# Greasy Helix, Polar Rim: A Minibinder Against Dynein Light Chain

The target is a dynein light chain, a small protein best known as a subunit of dynein motors. The site poses a mixed chemical problem. One target helix offers a greasy stripe, W72, V75, I78 and L79, with F88 and Y90 on neighbouring strands. Around it lie groups that want polar or charged partners: T68, H69, E70, R80 and R10. A binder must cover the first without stranding the second.

Target: MSTESKILVRNVDMSEEMHHEAIECATQALEKYNIEKDIAAYIKREFDKKYGPTWHCVVGRNFGSYVTHELWTAVIVILRGNVKTKHFIYFYHDKIAILLFKSG

The binder is an 83-residue helical minibinder. Helix 1 lies along W72 and L79, helix 2 sits over T68 and H69, and helix 4 runs from T68 down to I78 and F88.

Starting design: SKKKRLKRIAIKFVEEFEDFLEENGYDPENISDKDLEKMFKKFVKKIRETGDAELLFLLKEAEKYSPFGVNEFFEYLIFVLLQ

Modelled complex:
Amino acid sequence: MSTESKILVRNVDMSEEMHHEAIECATQALEKYNIEKDIAAYIKREFDKKYGPTWHCVVGRNFGSYVTHELWTAVIVILRGNVKTKHFIYFYHDKIAILLFKSG
Amino acid sequence: SKKKRLKRIAIKFVEEFEDFLEENGYDPENISDKDLEKMFKKFVKKIRETGDAELLFLLKEAEKYSPFGVNEFFEYLIFVLLQ
């Protein structure tokens, strides 16, 4: 068996179809971009198009990446009560952490 | 329930940490990663020294979730707040 990309879902509250789309979209983003903000922007844009605005995406890498303020911003957005139920996933694609959720 | 208690305490943590950032001259919505990590470490140290029982409980629960660090703790807050 070859080494394959490992998906580790930390938390999910969304439909199975949307869940699979999030993972596929992240895979496509990672094939196209290397910078976390570009990866996050790609995923957000695709979800805004397919499921309507407003999605938020945070992408971080364990090695050589800092996303501390992005995670903190997500905490603030969530605290202010904007997150829509059934529209949330938090997962790792290998060592890349991806948080995706809809406000509004 | 434990879930609702943790959510309330997580809200308390966030509000007090925002106040702490402001007291130290930072805008909570516009702060560098480096300064945010520095302030997080100072705030956690303050919690451990003053002994706020609720905030200590939250810190202990977060350590069960993952190895302790600023990113891991913010991930835990996200998890708790979305319950």

Structures and outcomes here are both computed by a structure prediction model; no assay has tested them. In each round, replacements were made on the template, the best design so far, and judged against it.

## 1. D33N + E75L

D33N + E75L: probably a better binder, by a plain predicted margin, and both replacements entered the template. On helix 2, D33 had hydrogen-bonded to H69 but sat near the target's E70, a like charge. N33 kept a side-chain bond to the H69 backbone and added one to that of Y66. On helix 4, E75 gave up a salt bridge with R10 and hydrogen bonds to Y90 and Y92, while L75 still covered L71 and Y90. Relief of the repulsion near E70 may have helped, though the two changes were not separated.

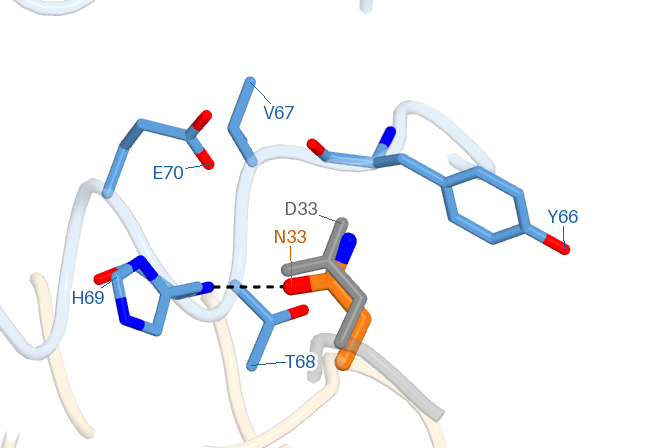
D33N, with the old side chain in gray, the new one in orange and target residues Y66, V67, T68, H69 and E70 in blue. These views use one predicted model apiece and draw its polar contacts as dashes; some don't hold up in repeat predictions, and the text doesn't count them.

## 2. I31V + F74M + L75H

Owing to I31V + F74M + L75H, the complex was predicted to weaken, and the template stood. On helix 4, F74 had rested against T68, L71 and W72; M74 lost T68. Beside it, L75 had covered L71 and Y90, and H75 kept only Y90. V31, in a loop, stayed at the edge of H69 as I31 had. A plausible reason is that a flexible methionine and a more polar histidine filled this greasy, aromatic patch less well.

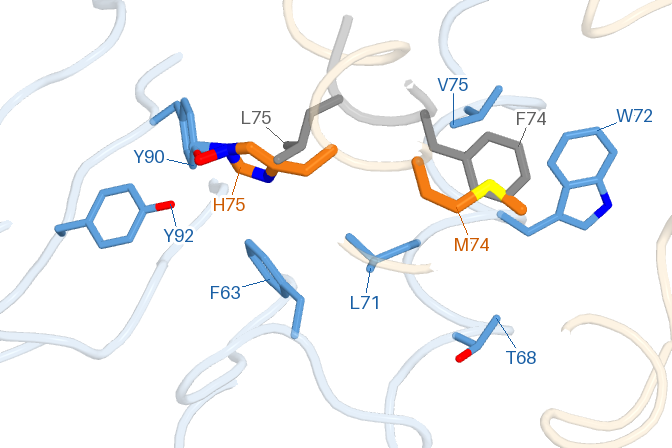
F74M and L75H beside target residues T68, L71, W72 and Y90.

## 3. F17R + E29D

The interaction between the target and the F17R + E29D variant was predicted to suffer badly, so neither replacement was kept. On helix 1, F17 had lain against W72; in the loop that follows, E29 had paired with R80. The model gave no trustworthy placement for the variant, so its new contacts cannot be read. Swapping an aromatic ring for a positive charge at W72 is a likely cause; E29D kept the charge and only shortened the side chain.

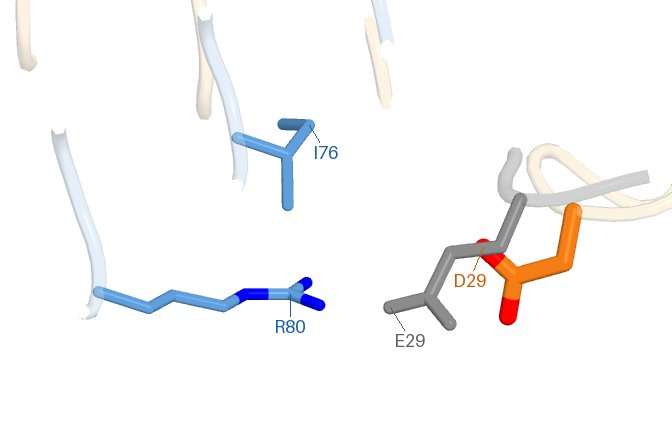
E29D beside target residues I76 and R80.

## 4. E29Y + L36S

Now, when it comes to E29Y + L36S, predicted binding to the target got worse, and the template was unchanged. Y29 traded the salt bridge with R80 for contact with I76. On helix 2, L36 had touched T68 and W72, while the small, polar S36 reached only T68. N33 gained a bond to the T68 backbone, which evidently did not compensate. The loss of both a charge pair and greasy cover fits the result, but their shares are unknown.

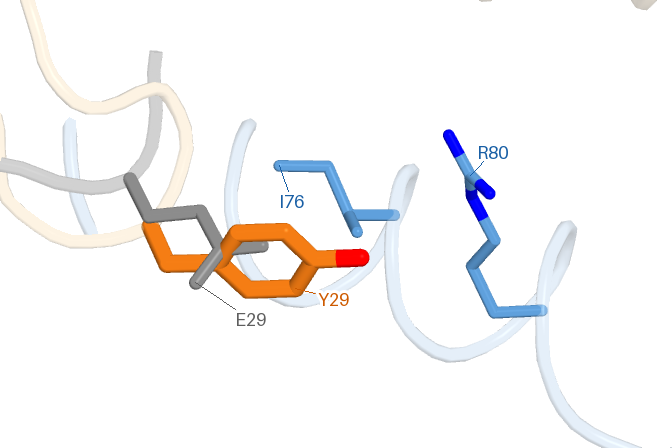
E29Y beside target residues I76 and R80.

## 5. I78L + L81F

On this prediction, I78L + L81F would make binding weaker, and the template was retained. Both positions lie near the end of helix 4. I78 had touched V75, I78 and L99 of the target; L78 lost L99 and picked up A74. F81 kept L81's contact with the target's I78 and added L79. Contacts were exchanged more than lost, so they do not explain the decline; poorer shape fit is possible.

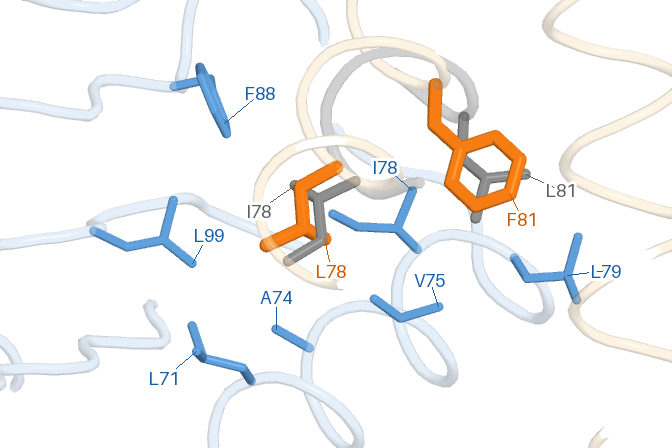
I78L and L81F among target residues A74, V75, I78, L79 and L99.

## 6. I11L + N33H + L77M

My guess, following the model, is that I11L + N33H + L77M weakens binding; none of the three was adopted. L11 on helix 1 still met L79, and M77 on helix 4 still met V75, each as its predecessor had. The clearest change was at position 33, where H33 lost the bonds to the backbones of Y66 and H69 and touched only Y66. Those missing polar links are the likeliest explanation, although V14 and L21 on helix 1 also lost contacts, with V75 and W72.

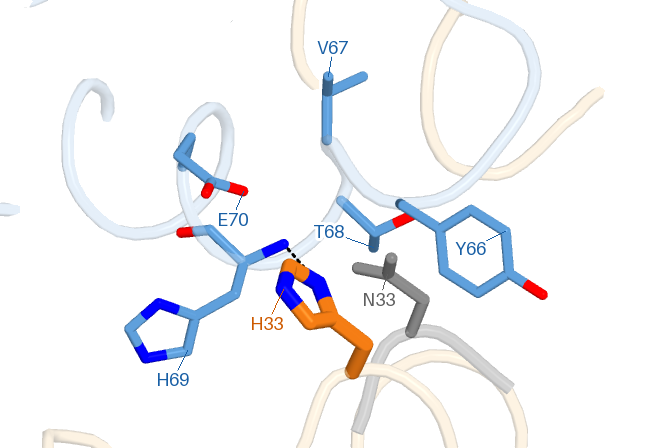
N33H beside target residues Y66, V67, T68, H69 and E70.

## 7. L36Y + L81W

L36Y + L81W: probably a much worse binder, as modelled, and the template carried on unaltered. L36 had covered T68 and W72 from helix 2, and L81 had touched I78 from helix 4. With both replaced by larger aromatic residues, the model could not settle on a reliable complex. Excess bulk is a reasonable suspicion, but with no dependable new contacts it stays a suspicion.

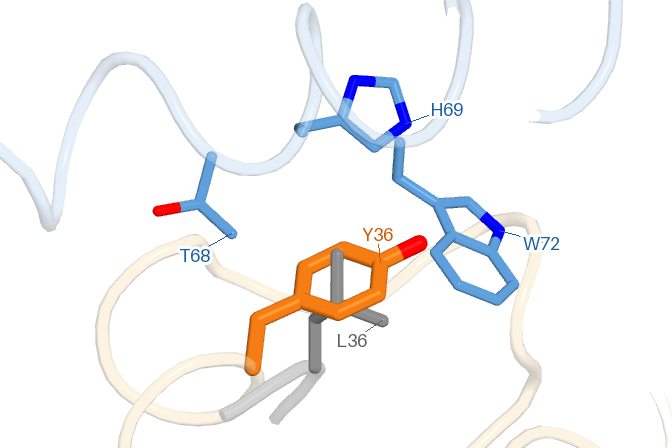
L36Y beside target residues T68, H69 and W72.

## 8. I31E + L81R

Owing to I31E + L81R, the complex was expected to weaken, and both were dropped. E31 lost the slight touch on H69. R81 still lay against I78, reached L79 and hydrogen-bonded to the I78 backbone. Elsewhere, however, the backbone bond from P28 to W72 and the salt bridge from E29 to R80 disappeared. A charge set among greasy residues may have cost more than its new bond returned.

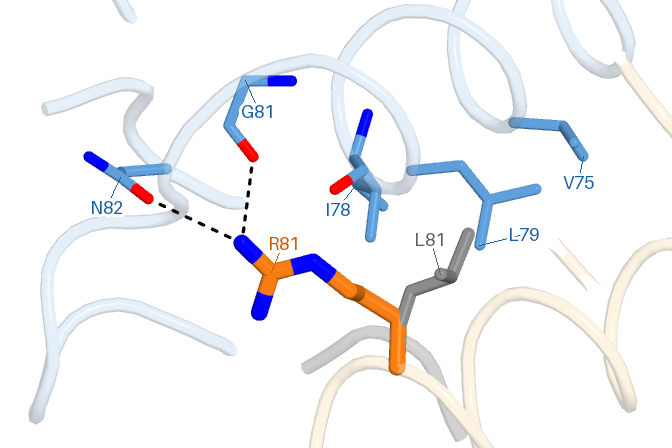
L81R beside target residues V75, I78, L79, G81 and N82.

## 9. E18L + I31S

The interaction between the target and the E18L + I31S variant was predicted to benefit, and both replacements joined the template. On helix 1, E18 had touched W72 and paired with R80; L18 gave up that pair and covered W72 and I76. E29 still held R80. In the loop, S31 made a hydrogen bond to H69 through its own backbone, where I31 had only grazed that residue. The added greasy cover and the new bond both fit the gain, and neither can claim it alone.

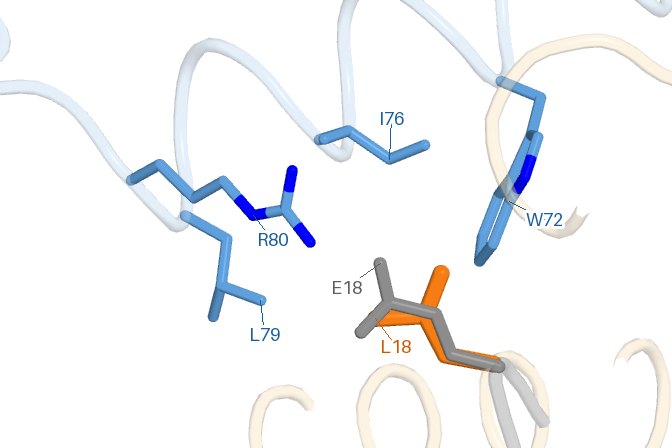
E18L beside target residues W72, I76, L79 and R80.

## 10. N33E + L36D + F79V

Now, when it comes to N33E + L36D + F79V, predicted binding got worse, leaving the template as it was. E33 found new bonds to T68 and to the backbones of V67 and T68, but lost those to Y66 and H69. D36 bonded to H69 and let go of T68 and W72. V79, on helix 4, still touched N11. Two new negative charges near the target's E70, together with less cover on W72, could account for the drop.

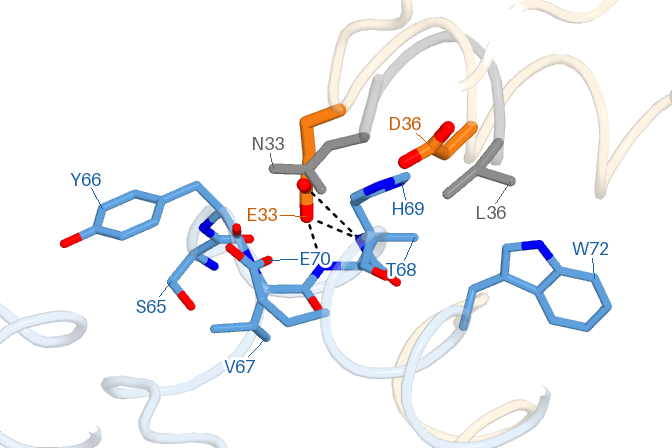
N33E and L36D among target residues Y66, V67, T68, H69, E70 and W72.

## 11. N71A + L82M

On this prediction, N71A + L82M would make binding stronger, and both were carried forward. On helix 4, N71 had hydrogen-bonded to T68 and the S65 backbone; A71 kept only packing against T68. E37 on helix 2 now bonded to T68 instead. M82 covered I78, V83 and F88 just as L82 had. The contacts alone do not explain the gain, though a smaller residue at 71 may have let the helices settle closer.

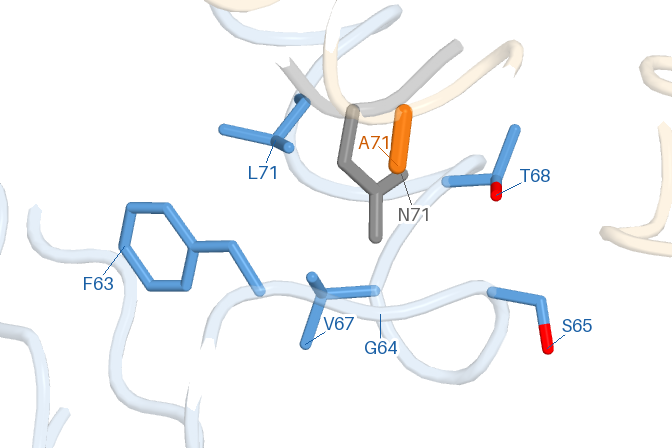
N71A beside target residues G64, S65, T68 and L71.

## 12. L18E + E29K + F79L

My guess, again resting on the model, is that L18E + E29K + F79L strengthens binding; all three entered the template. E18 returned, giving up I76 but restoring the salt bridge with R80. K29 left that same pair and merely skirted H69 and I76. On helix 4, L79 kept F79's contacts with F88 and Y90 and added N11. The charge on R80 thus stayed answered, from helix 1 rather than the loop, which may be why losing E29 was tolerated.

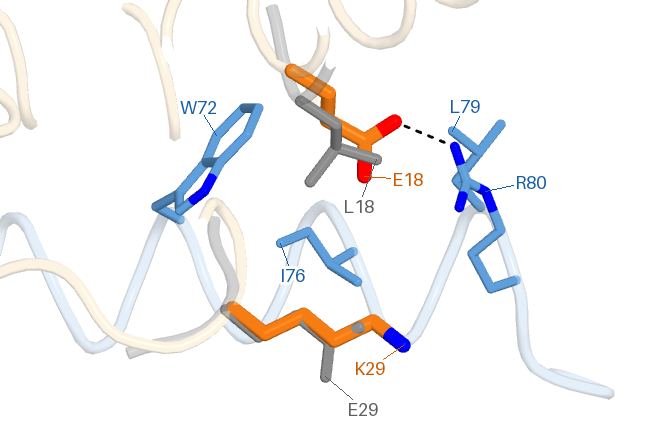
L18E and E29K beside target residues W72, I76, L79 and R80.

## 13. E18R + E72M

E18R + E72M: probably a far worse binder, according to the model, and the template was kept. E18 had touched W72 and paired with R80, while E72 on helix 4 only skimmed N62 and G64. The variant's placement was too uncertain to read. Arginine at 18 would face R80 with a like charge, a likely source of trouble.

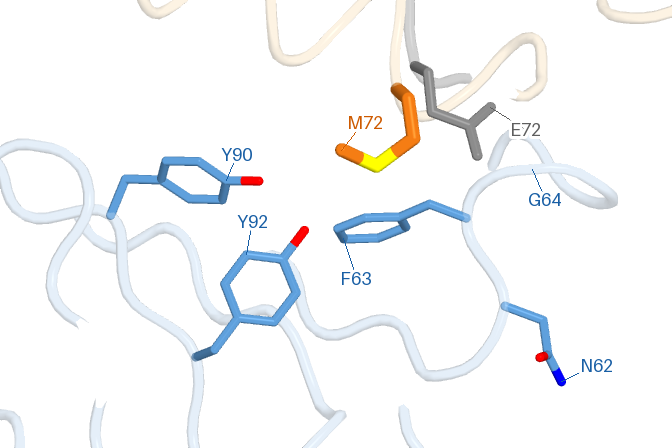
E72M beside target residues N62, F63 and G64.

## 14. K4A + V14A + S66A

Owing to K4A + V14A + S66A, the complex was predicted to stay about as strong as before, and the template was not changed. K4 on helix 1 and S66 in a loop had no steady contact with the target, before or after. A14 on helix 1 lost V75 but held W72 and L79. The trimmed valine apparently gave up little that mattered.

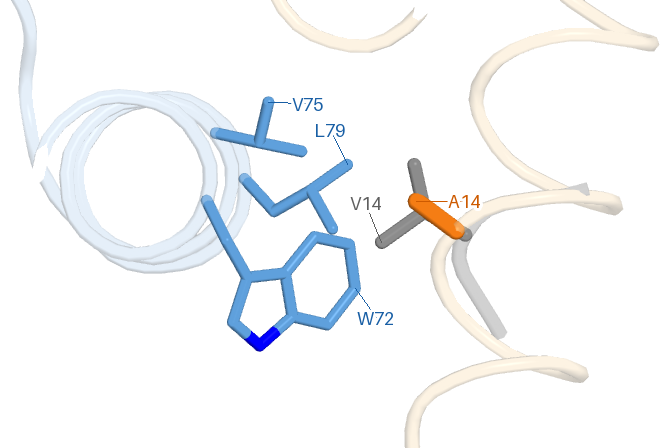
V14A beside target residues W72, V75 and L79.

## 15. E15R + L36E + L81D

The interaction between the target and the E15R + L36E + L81D variant was predicted to suffer severely, and none of it was retained. E15 had only brushed L79, but L36 had covered T68, H69 and W72, and L81 had met I78. No reliable complex emerged. Acids in place of two greasy leucines probably left target surface poorly covered.

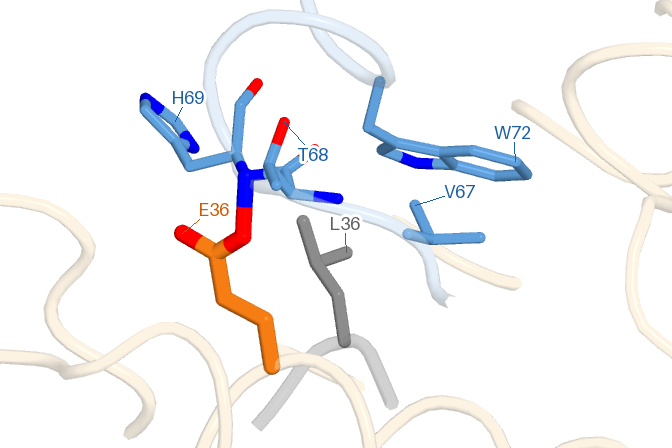
L36E beside target residues V67, T68, H69 and W72.

## 16. L36Q + A71L + M82K

Now, when it comes to L36Q + A71L + M82K, predicted binding got much worse, and the template held. Q36 lost H69 and W72 while gaining V67. L71 exchanged G64 and T68 for the target's L71. K82 kept F88 but lost I78 and V83. Hydrogen bonds from P28, S31 and E37 vanished too. Polar side chains at two greasy positions suit this result, though A71L may have contributed.

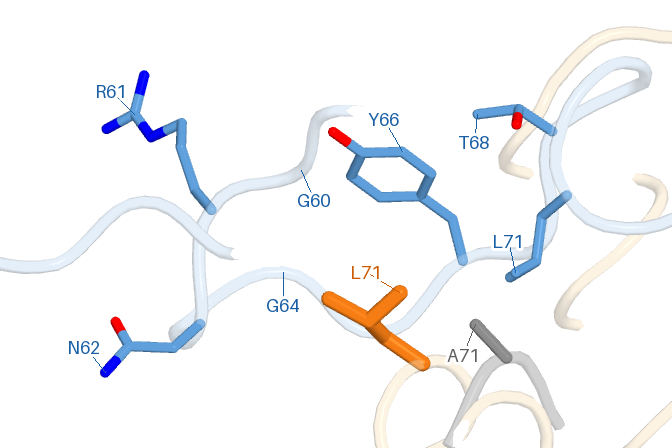
A71L beside target residues G64, T68 and L71.

## 17. V14I + L79S

On this prediction, V14I + L79S would make binding far weaker, and the template remained. I14 held the same three partners as V14: W72, V75 and L79. L79 had covered N11, F88 and Y90, whereas S79 only grazed N11. The P28 bond to W72 was also lost. Losing greasy cover over F88 and Y90 is the likelier reason.

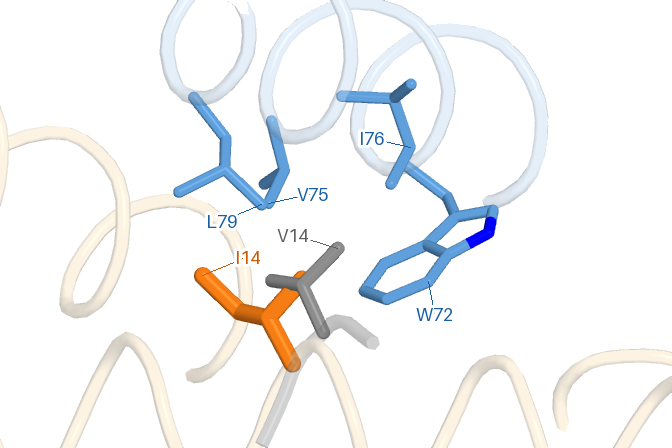
V14I beside target residues W72, V75, I76 and L79.

## 18. E15L + S66A

My guess, from the model's near-tie, is that E15L + S66A leaves binding unchanged; neither was carried forward. L15 on helix 1 settled against L79, which E15 had barely reached, and A66 remained clear of the target. The extra contact brought no predicted advantage, for reasons the contacts do not show.

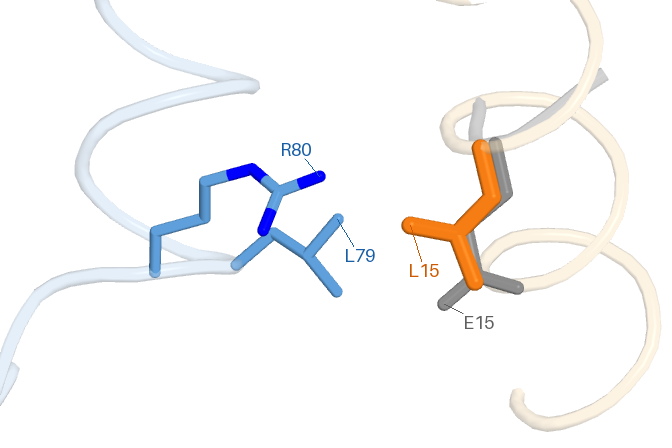
E15L beside target residues L79 and R80.

## The best design

The design from round 12 was the overall best, predicted to be far better than the start. It differs by E29K, I31S, D33N, N71A, E75L, F79L and L82M.

Final design: SKKKRLKRIAIKFVEEFEDFLEENGYDPKNSSNKDLEKMFKKFVKKIRETGDAELLFLLKEAEKYSPFGVAEFFLYLILVLMQ

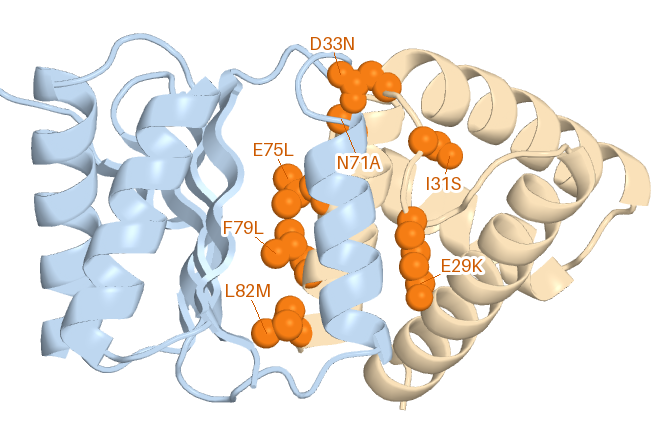
The whole final complex, with the target pale blue, the binder pale orange and the side chains that differ from the start shown as orange spheres.

## What this target wants from a binder

The predictions favor a greasy core. On helix 1, F17 covers W72, and V14 reaches W72, V75 and L79, with alanine tolerated there. On helix 2, L36 spans T68, H69 and W72; serine, tyrosine, aspartate, glutamate and glutamine all appeared in weaker variants, though always in company. On helix 4, F74, L75, I78, L79, L81 and M82 cover the stripe and the strands beside it. Polar or charged replacements there appeared only in losing rounds, and so did bulky aromatics at 81.

The rim calls for matched polarity. R80 favors an acid at binder position 18; leucine was also accepted there while E29 held R80, but arginine came with a collapse. N33 suits the backbone near H69, whereas histidine and glutamate accompanied losses. S31 adds a backbone bond to H69, and small A71 fits beside T68.

What to avoid, then, is charge over the greasy stripe, a positive charge facing R80, and extra bulk at tight positions. Because most replacements were tried together, these are leanings rather than rules.